# Shaping a minibinder for an OmpA-like domain

Let's begin with a phenylalanine on a strand of our target, an OmpA-like domain-containing protein from Alphaproteobacteria. It offers a partner two things: a backbone to pair with and a ring to lean against. All structures and effects here come from computational prediction of the interface, with nothing measured.

Here is the target: MRVNFAFDSAAIALDQKPALRQLCRIMEEMDIKLVRVIGHTDAVGGAAYNQQLSMLRAKEVTRFFADECHIALERLEAVGVGEQFLLNSGNPKADENRRVEFQAVS

And here is the starting binder, 69 residues long: MKEGEKIKIILSKGKYIVKVLDKKGNEVKRLDLDVKTLEEVFDYLKKNHPEIYEYIMKNIENLTFIFPY

Co-folded model of the target and the binder:
């Protein structure tokens, strides 16, 4: 496995491939020049582990997105923030906290 | 739409939610859309919420897409 067993980007990205392809087209139509890809985890496990996991996931999603859209990697910035910014802070273990965000920068 | 508001387009349980957040991160508007594609989201906004659509086009840096994994 390119990474350890928990980080197979192909397995994770398959559920989201159609949405990511649509995002590619929208970015081109809207002339979005730089996107920050932000990995998030829930609060299960240790903070240091989740920091590393989120960064690895952001990088894997970024690589898939760049390949799918034929976008230079310089237009994509991968960032991992672990469990620091929960989507649902009232339920730190909720599945919705595990997510990737694509933030338009410019 | 007010200056500094942010737009989040969220894929949740196979459908899209559009949230407008103020500068403090508080949700000031929420659209739970019965649509499954981003193209449908933008079509809906253009037709039914042109003020949000135009805001996005003029303030692209305030737009975020959120996908669970």
């Amino acid at each position: 496995m390119r990474v350890n067993f928990a980080f197979d980007s192909a397995a994770i990205a398959l559920d989201q491939k159609p949405a990511l392809r649509q995002l590619c087209r929208i970015m081109e139509e809207m002339d979005i020049k730089l996107v920050r890809v932000i990995g998030h985890t829930d609060a299960v496990g240790g903070a240091a582990y989740n920091q590393q996991l989120s960064m690895l996931r952001a990088k894997e999603v970024t690589r898939f997105f760049a390949d799918e859209c034929h976008i230079a990697l310089e237009r994509l910035e991968a960032v991992g923030v672990g469990e620091q910014f929960l989507l649902n802070s009232g339920n730190p273990k909720a599945d919705e906290n595990r997510r990737v965000e694509f933030q338009a920068v410019s | 739409m007010k200056e500094g508001e942010k737009i989040k387009i969220i894929l949740s349980k196979g459908k899209y939610i559009v949230k407008v957040l103020d500068k403090k991160g508080n949700e000031v508007k929420r659209l739970d859309l019965d649509v499954k594609t981003l193209e449908e989201v933008f079509d809906y906004l253009k037709k039914n919420h042109p003020e949000i659509y135009e805001y996005i086009m003029k303030n692209i840096e305030n737009l975020t897409f959120i996908f669970p994994y």

That phenylalanine is target Phe102. The binder's fourth strand pairs with its strand, while two binder helices meet the target helix carrying Gln22, Leu23, Ile26 and Met30. Each mutant makes one substitution in the best design so far, the template, and is compared with it.

## The binder's tail, pairing strand and first helix

We start at the binder's C-terminus, where Tyr69 to Trp is predicted to be beneficial. Both residues pair with the backbone of target Arg98 and touch Arg57, Arg99 and Val100. Tryptophan trades a hydrogen bond to the His40 backbone for one to the Ser9 backbone, and also reaches Ala10, Ala11, Ile12 and Val61. Its larger ring probably fills this partly nonpolar pocket better. This mutant becomes the template.

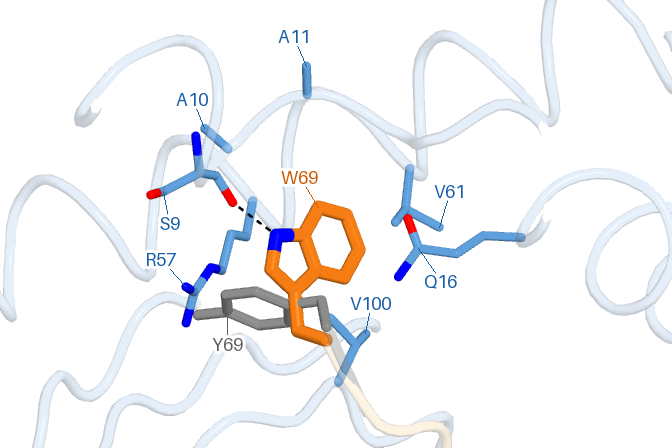
Binder Tyr69 to Trp, with the old side chain gray, the new one orange, and target residues including Ser9, Arg57 and Val61 blue. Only one of the repeated predictions is pictured each time, with dashes for its possible hydrogen bonds; the text follows the consensus of the predictions, so the two can differ.

On the binder's strand, Phe65 to Asn ranks far lower. Phenylalanine rests against target Leu23 and Phe102 and pairs with the latter's backbone. With asparagine, the binder cannot be placed reliably, so we can only infer that a small polar group suits this greasy patch poorly.

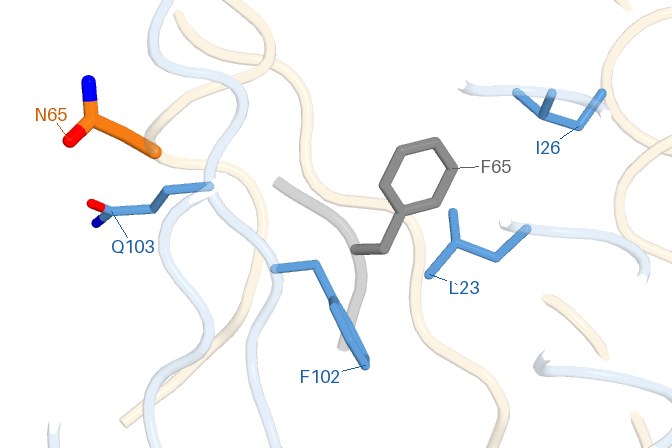
Binder Phe65 to Asn, overlaid on the template's pose, near target Leu23, Ile26 and Phe102.

Leu38 to Asn, in the binder's first helix, is expected to reduce affinity sharply. Leucine covers target Gln22, Leu23 and Ile26, and its backbone hydrogen-bonds to Gln22. Asparagine retains only Ile26, while binder Leu63 and Phe67 lose target Met30 and Leu20, respectively. The leucine may help seat both helix and strand.

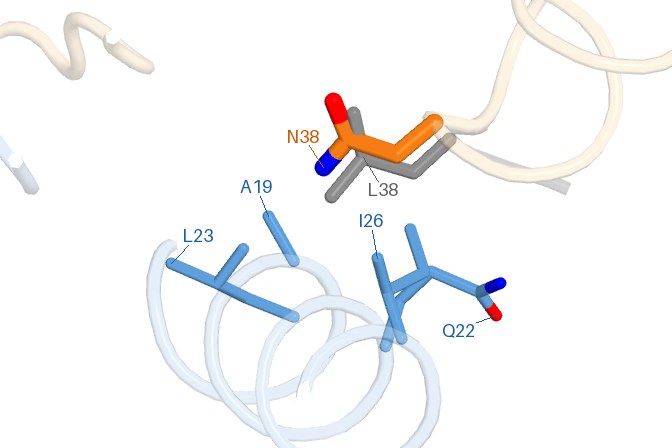
Binder Leu38 to Asn beside target Gln22, Leu23 and Ile26.

Back on the strand, the predicted effect of Ile66 to Tyr is strongly negative. Either side chain lies against target Arg99 and Glu101, so the contacts leave the drop unexplained.

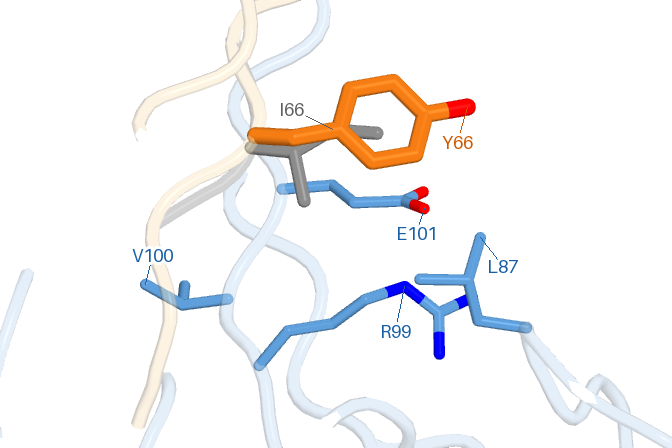
Binder Ile66 to Tyr with target Leu87, Arg99 and Glu101.

## The rim near target Met30

In the loop before the binder's strand, Ile60 to Val is predicted to be neutral. Isoleucine meets target Met30, Ile32 and Ser106, whereas the shorter valine only grazes them and Ala104. Close packing here seems dispensable. Neutral substitutions, like deleterious ones, are left behind.

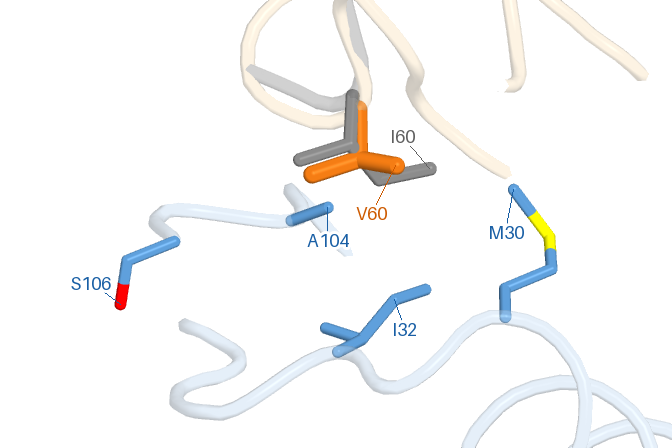
Binder Ile60 to Val among target Met30, Ile32, Ala104 and Ser106.

The same trim in the binder's second helix, Ile56 to Val, ranks about level with the template. Both residues merely brush target Met30, so there is presumably little to lose.

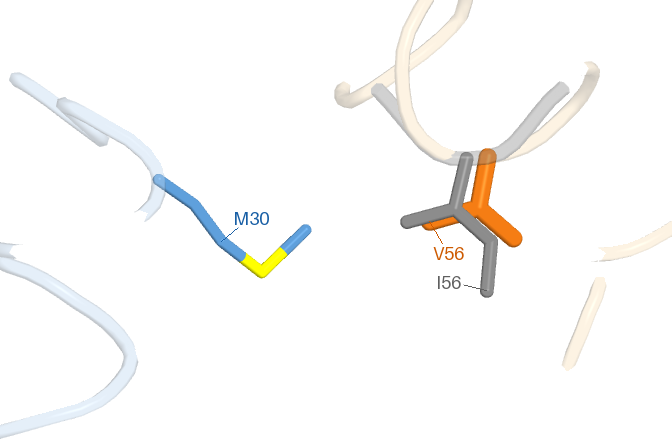
Binder Ile56 to Val next to target Met30.

Reversing a loop charge with Glu61 to Arg has little predicted effect. Glutamate hardly reaches target Ala104 and Val105; arginine lies against Val105 and hydrogen-bonds to its backbone. So an added hydrogen bond need not lift a design.

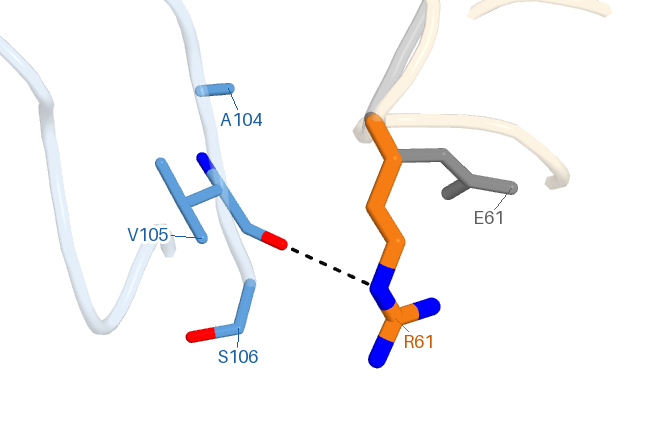
Binder Glu61 to Arg near target Ala104, Val105 and Ser106.

## Along the strand to the terminal pocket

Phe67 to Tyr, on the binder's strand, scores about the same as the template. The ring still meets target Ala19, Leu23 and Phe102, and the backbone still pairs with Val100. Contact with target Leu20 goes, as does a salt bridge from binder Glu39 to target Arg25, apparently at little cost.

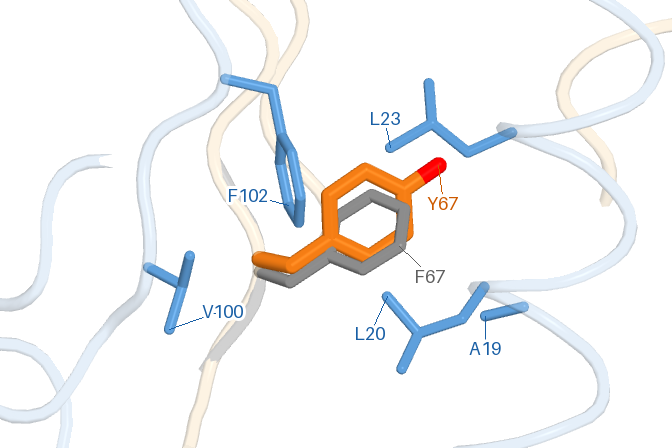
Binder Phe67 to Tyr with target Ala19, Leu20, Leu23 and Phe102.

Phe65 to Val is predicted to be deleterious. Valine keeps the pairing and packing with target Phe102 but no longer reaches Leu23. Binder Leu38 also loses its packing against target Gln22, and binder Ile60 and Leu63 lose target Met30, suggesting that the ring supports the surrounding interface.

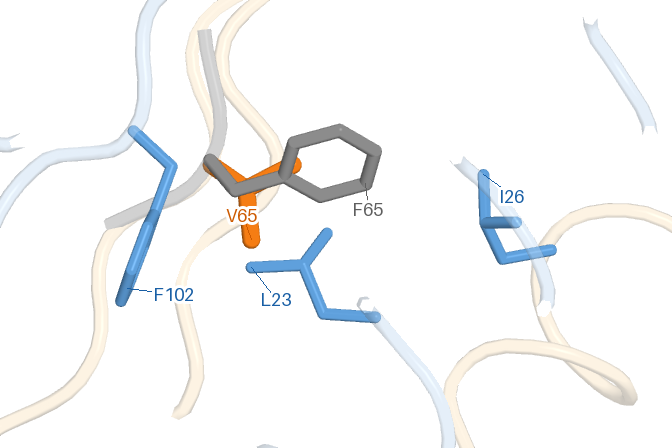
Binder Phe65 to Val beside target Leu23, Ile26 and Phe102.

At the strand's end, Pro68 to Ser scores far below the template. Proline's backbone hydrogen-bonds to target Gln16. Serine gives that up and contacts target Glu96 and Arg99, while binder Trp69 loses target Val61. Proline's rigidity may be what aims the tryptophan into its pocket.

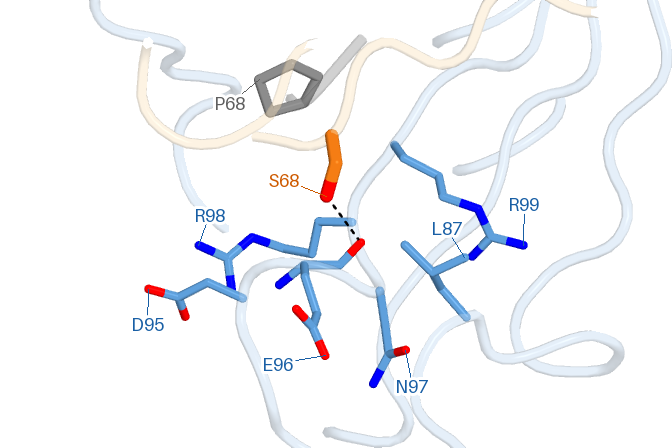
Binder Pro68 to Ser near target Glu96, Arg98 and Arg99.

Next door, Trp69 to Pro is expected to reduce affinity greatly. Only a contact with target Arg98 remains, and the hydrogen bonds to Ser9 and Arg98 disappear. Proline has neither a large aromatic ring nor a backbone NH to donate, and both absences plausibly count.

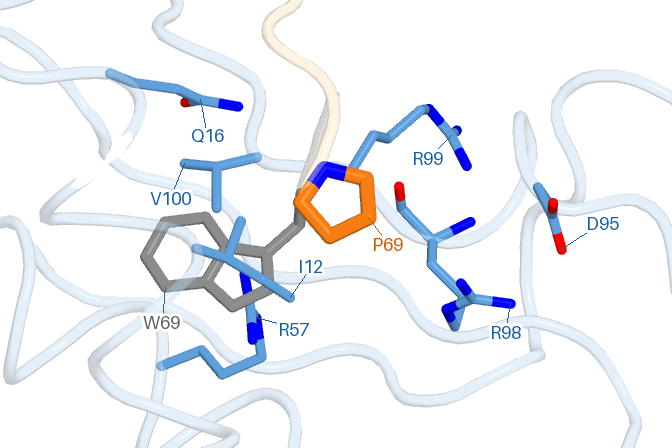
Binder Trp69 to Pro with target Ile12, Arg57, Arg98 and Val100.

Trp69 to Ile also ranks lower, though less drastically. Isoleucine preserves pairing with target Arg98 and contacts with Arg57, Arg99 and Val100, but misses Ser9 through Ile12, and Val61. Tyrosine misses those too, which points to reach as tryptophan's advantage.

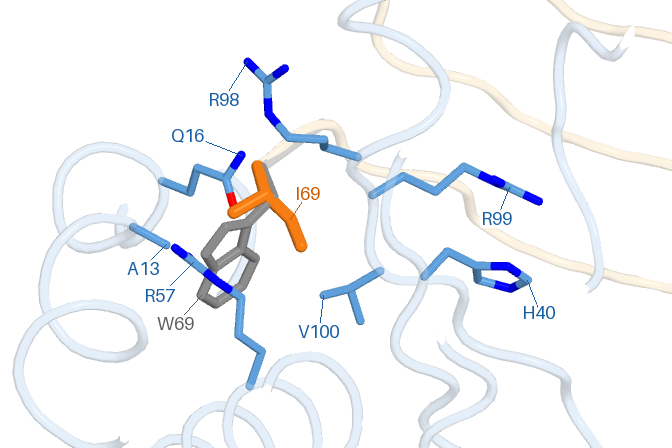
Binder Trp69 to Ile among target Arg57, Arg98, Arg99 and Val100.

## The target helix from Gln22 to Met30

Returning to the binder's loop, we find Ile60 to Gln predicted to be neutral. Glutamine stays against target Met30 and hydrogen-bonds to its backbone, but leaves Ile32 and Ser106. The bridge from binder Glu39 to target Arg25 also goes. This position seems to accept polar and nonpolar residues alike.

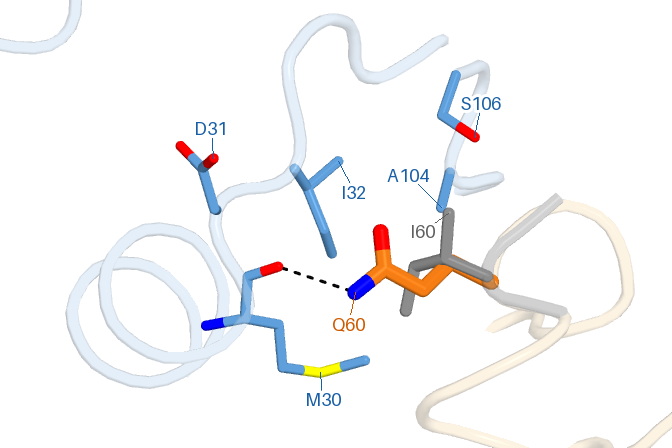
Binder Ile60 to Gln near target Met30, Ile32 and Ser106.

Just before the binder's first helix, Thr37 to Glu leaves expected affinity essentially unchanged. Both residues touch target Gln22, and glutamate adds a hydrogen bond to it. Competition from water may limit that bond's worth.

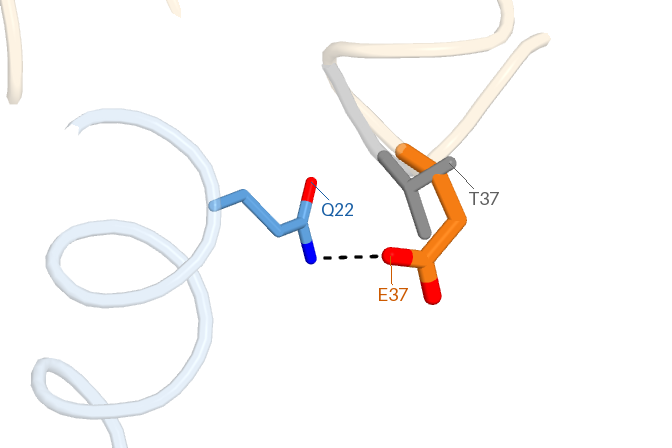
Binder Thr37 to Glu beside target Gln22.

For Phe65 to Leu, on the binder's strand, the predicted effect is strongly negative. Leucine keeps the contacts with target Leu23 and Phe102, and binder Ile60 gains target Ala104. However, binder Leu63 loses target Met30 and its backbone pairing with Ala104, and binder Phe67 loses target Leu20. Hydrophobicity alone appears insufficient; the flat ring may set how the strand lies. Why leucine fares worse than the smaller valine is uncertain, though the lost pairing could contribute.

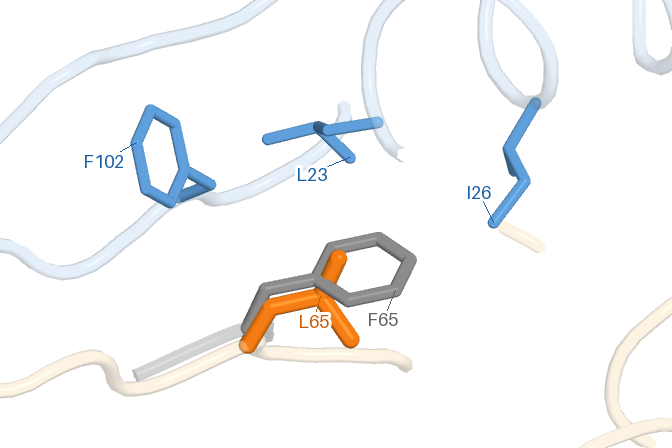
Binder Phe65 to Leu with target Leu23, Ile26 and Phe102.

In the binder's first helix, Phe42 to Thr ranks higher. Phenylalanine presses on target Ile26 and Met30, while threonine only skims them and Glu29. Binder Ile60 loses target Met30, but binder Lys46 gains a salt bridge to target Glu29, and binder Phe65 now reaches target Ile26. Removing bulk may let these neighbors settle against the helix. We carry this substitution forward.

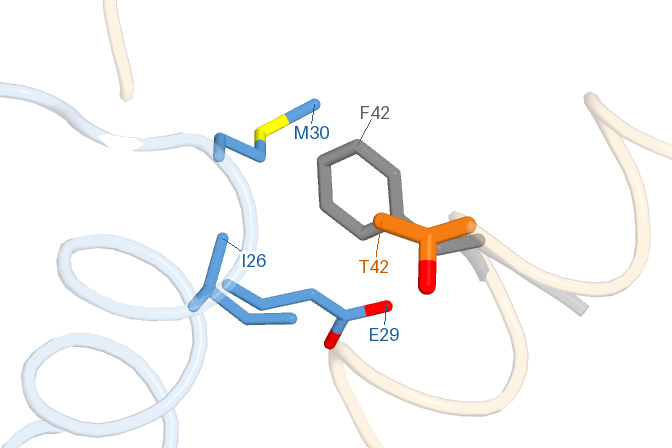
Binder Phe42 to Thr near target Ile26, Glu29 and Met30.

## The whole interface

The best design combines Tyr69 to Trp with Phe42 to Thr. It ranks above the starting binder, and its interface is predicted with confidence.

Here is its sequence: MKEGEKIKIILSKGKYIVKVLDKKGNEVKRLDLDVKTLEEVTDYLKKNHPEIYEYIMKNIENLTFIFPW

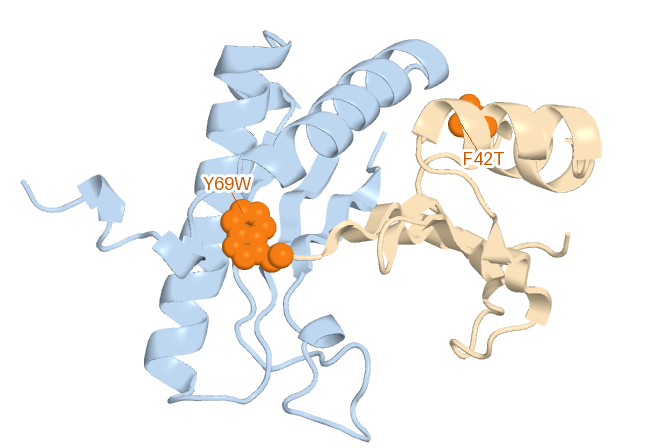
The final complex, with the target pale blue, the binder pale orange, and the substituted binder side chains Thr42 and Trp69 as orange spheres.

So what does this target want? The predictions favor a strand and tail that pair with the backbone of target Arg98, Val100, Phe102 and Ala104. Along that stretch of the binder, they favor phenylalanine at 65, isoleucine over tyrosine at 66, proline at 68 and a far-reaching tryptophan at 69, with either phenylalanine or tyrosine at 67.

Against the target helix, they favor a hydrophobic leucine at binder position 38 and the smaller threonine over phenylalanine at 42. Binder positions 37, 56, 60 and 61 tolerate the substitutions tried, but extra hydrogen bonds at the rim bring no predicted gain. The things to avoid, by these predictions, are a polar asparagine facing target Leu23, a flexible serine in place of binder Pro68, and the loss of the aromatic ring at binder position 65 or 69.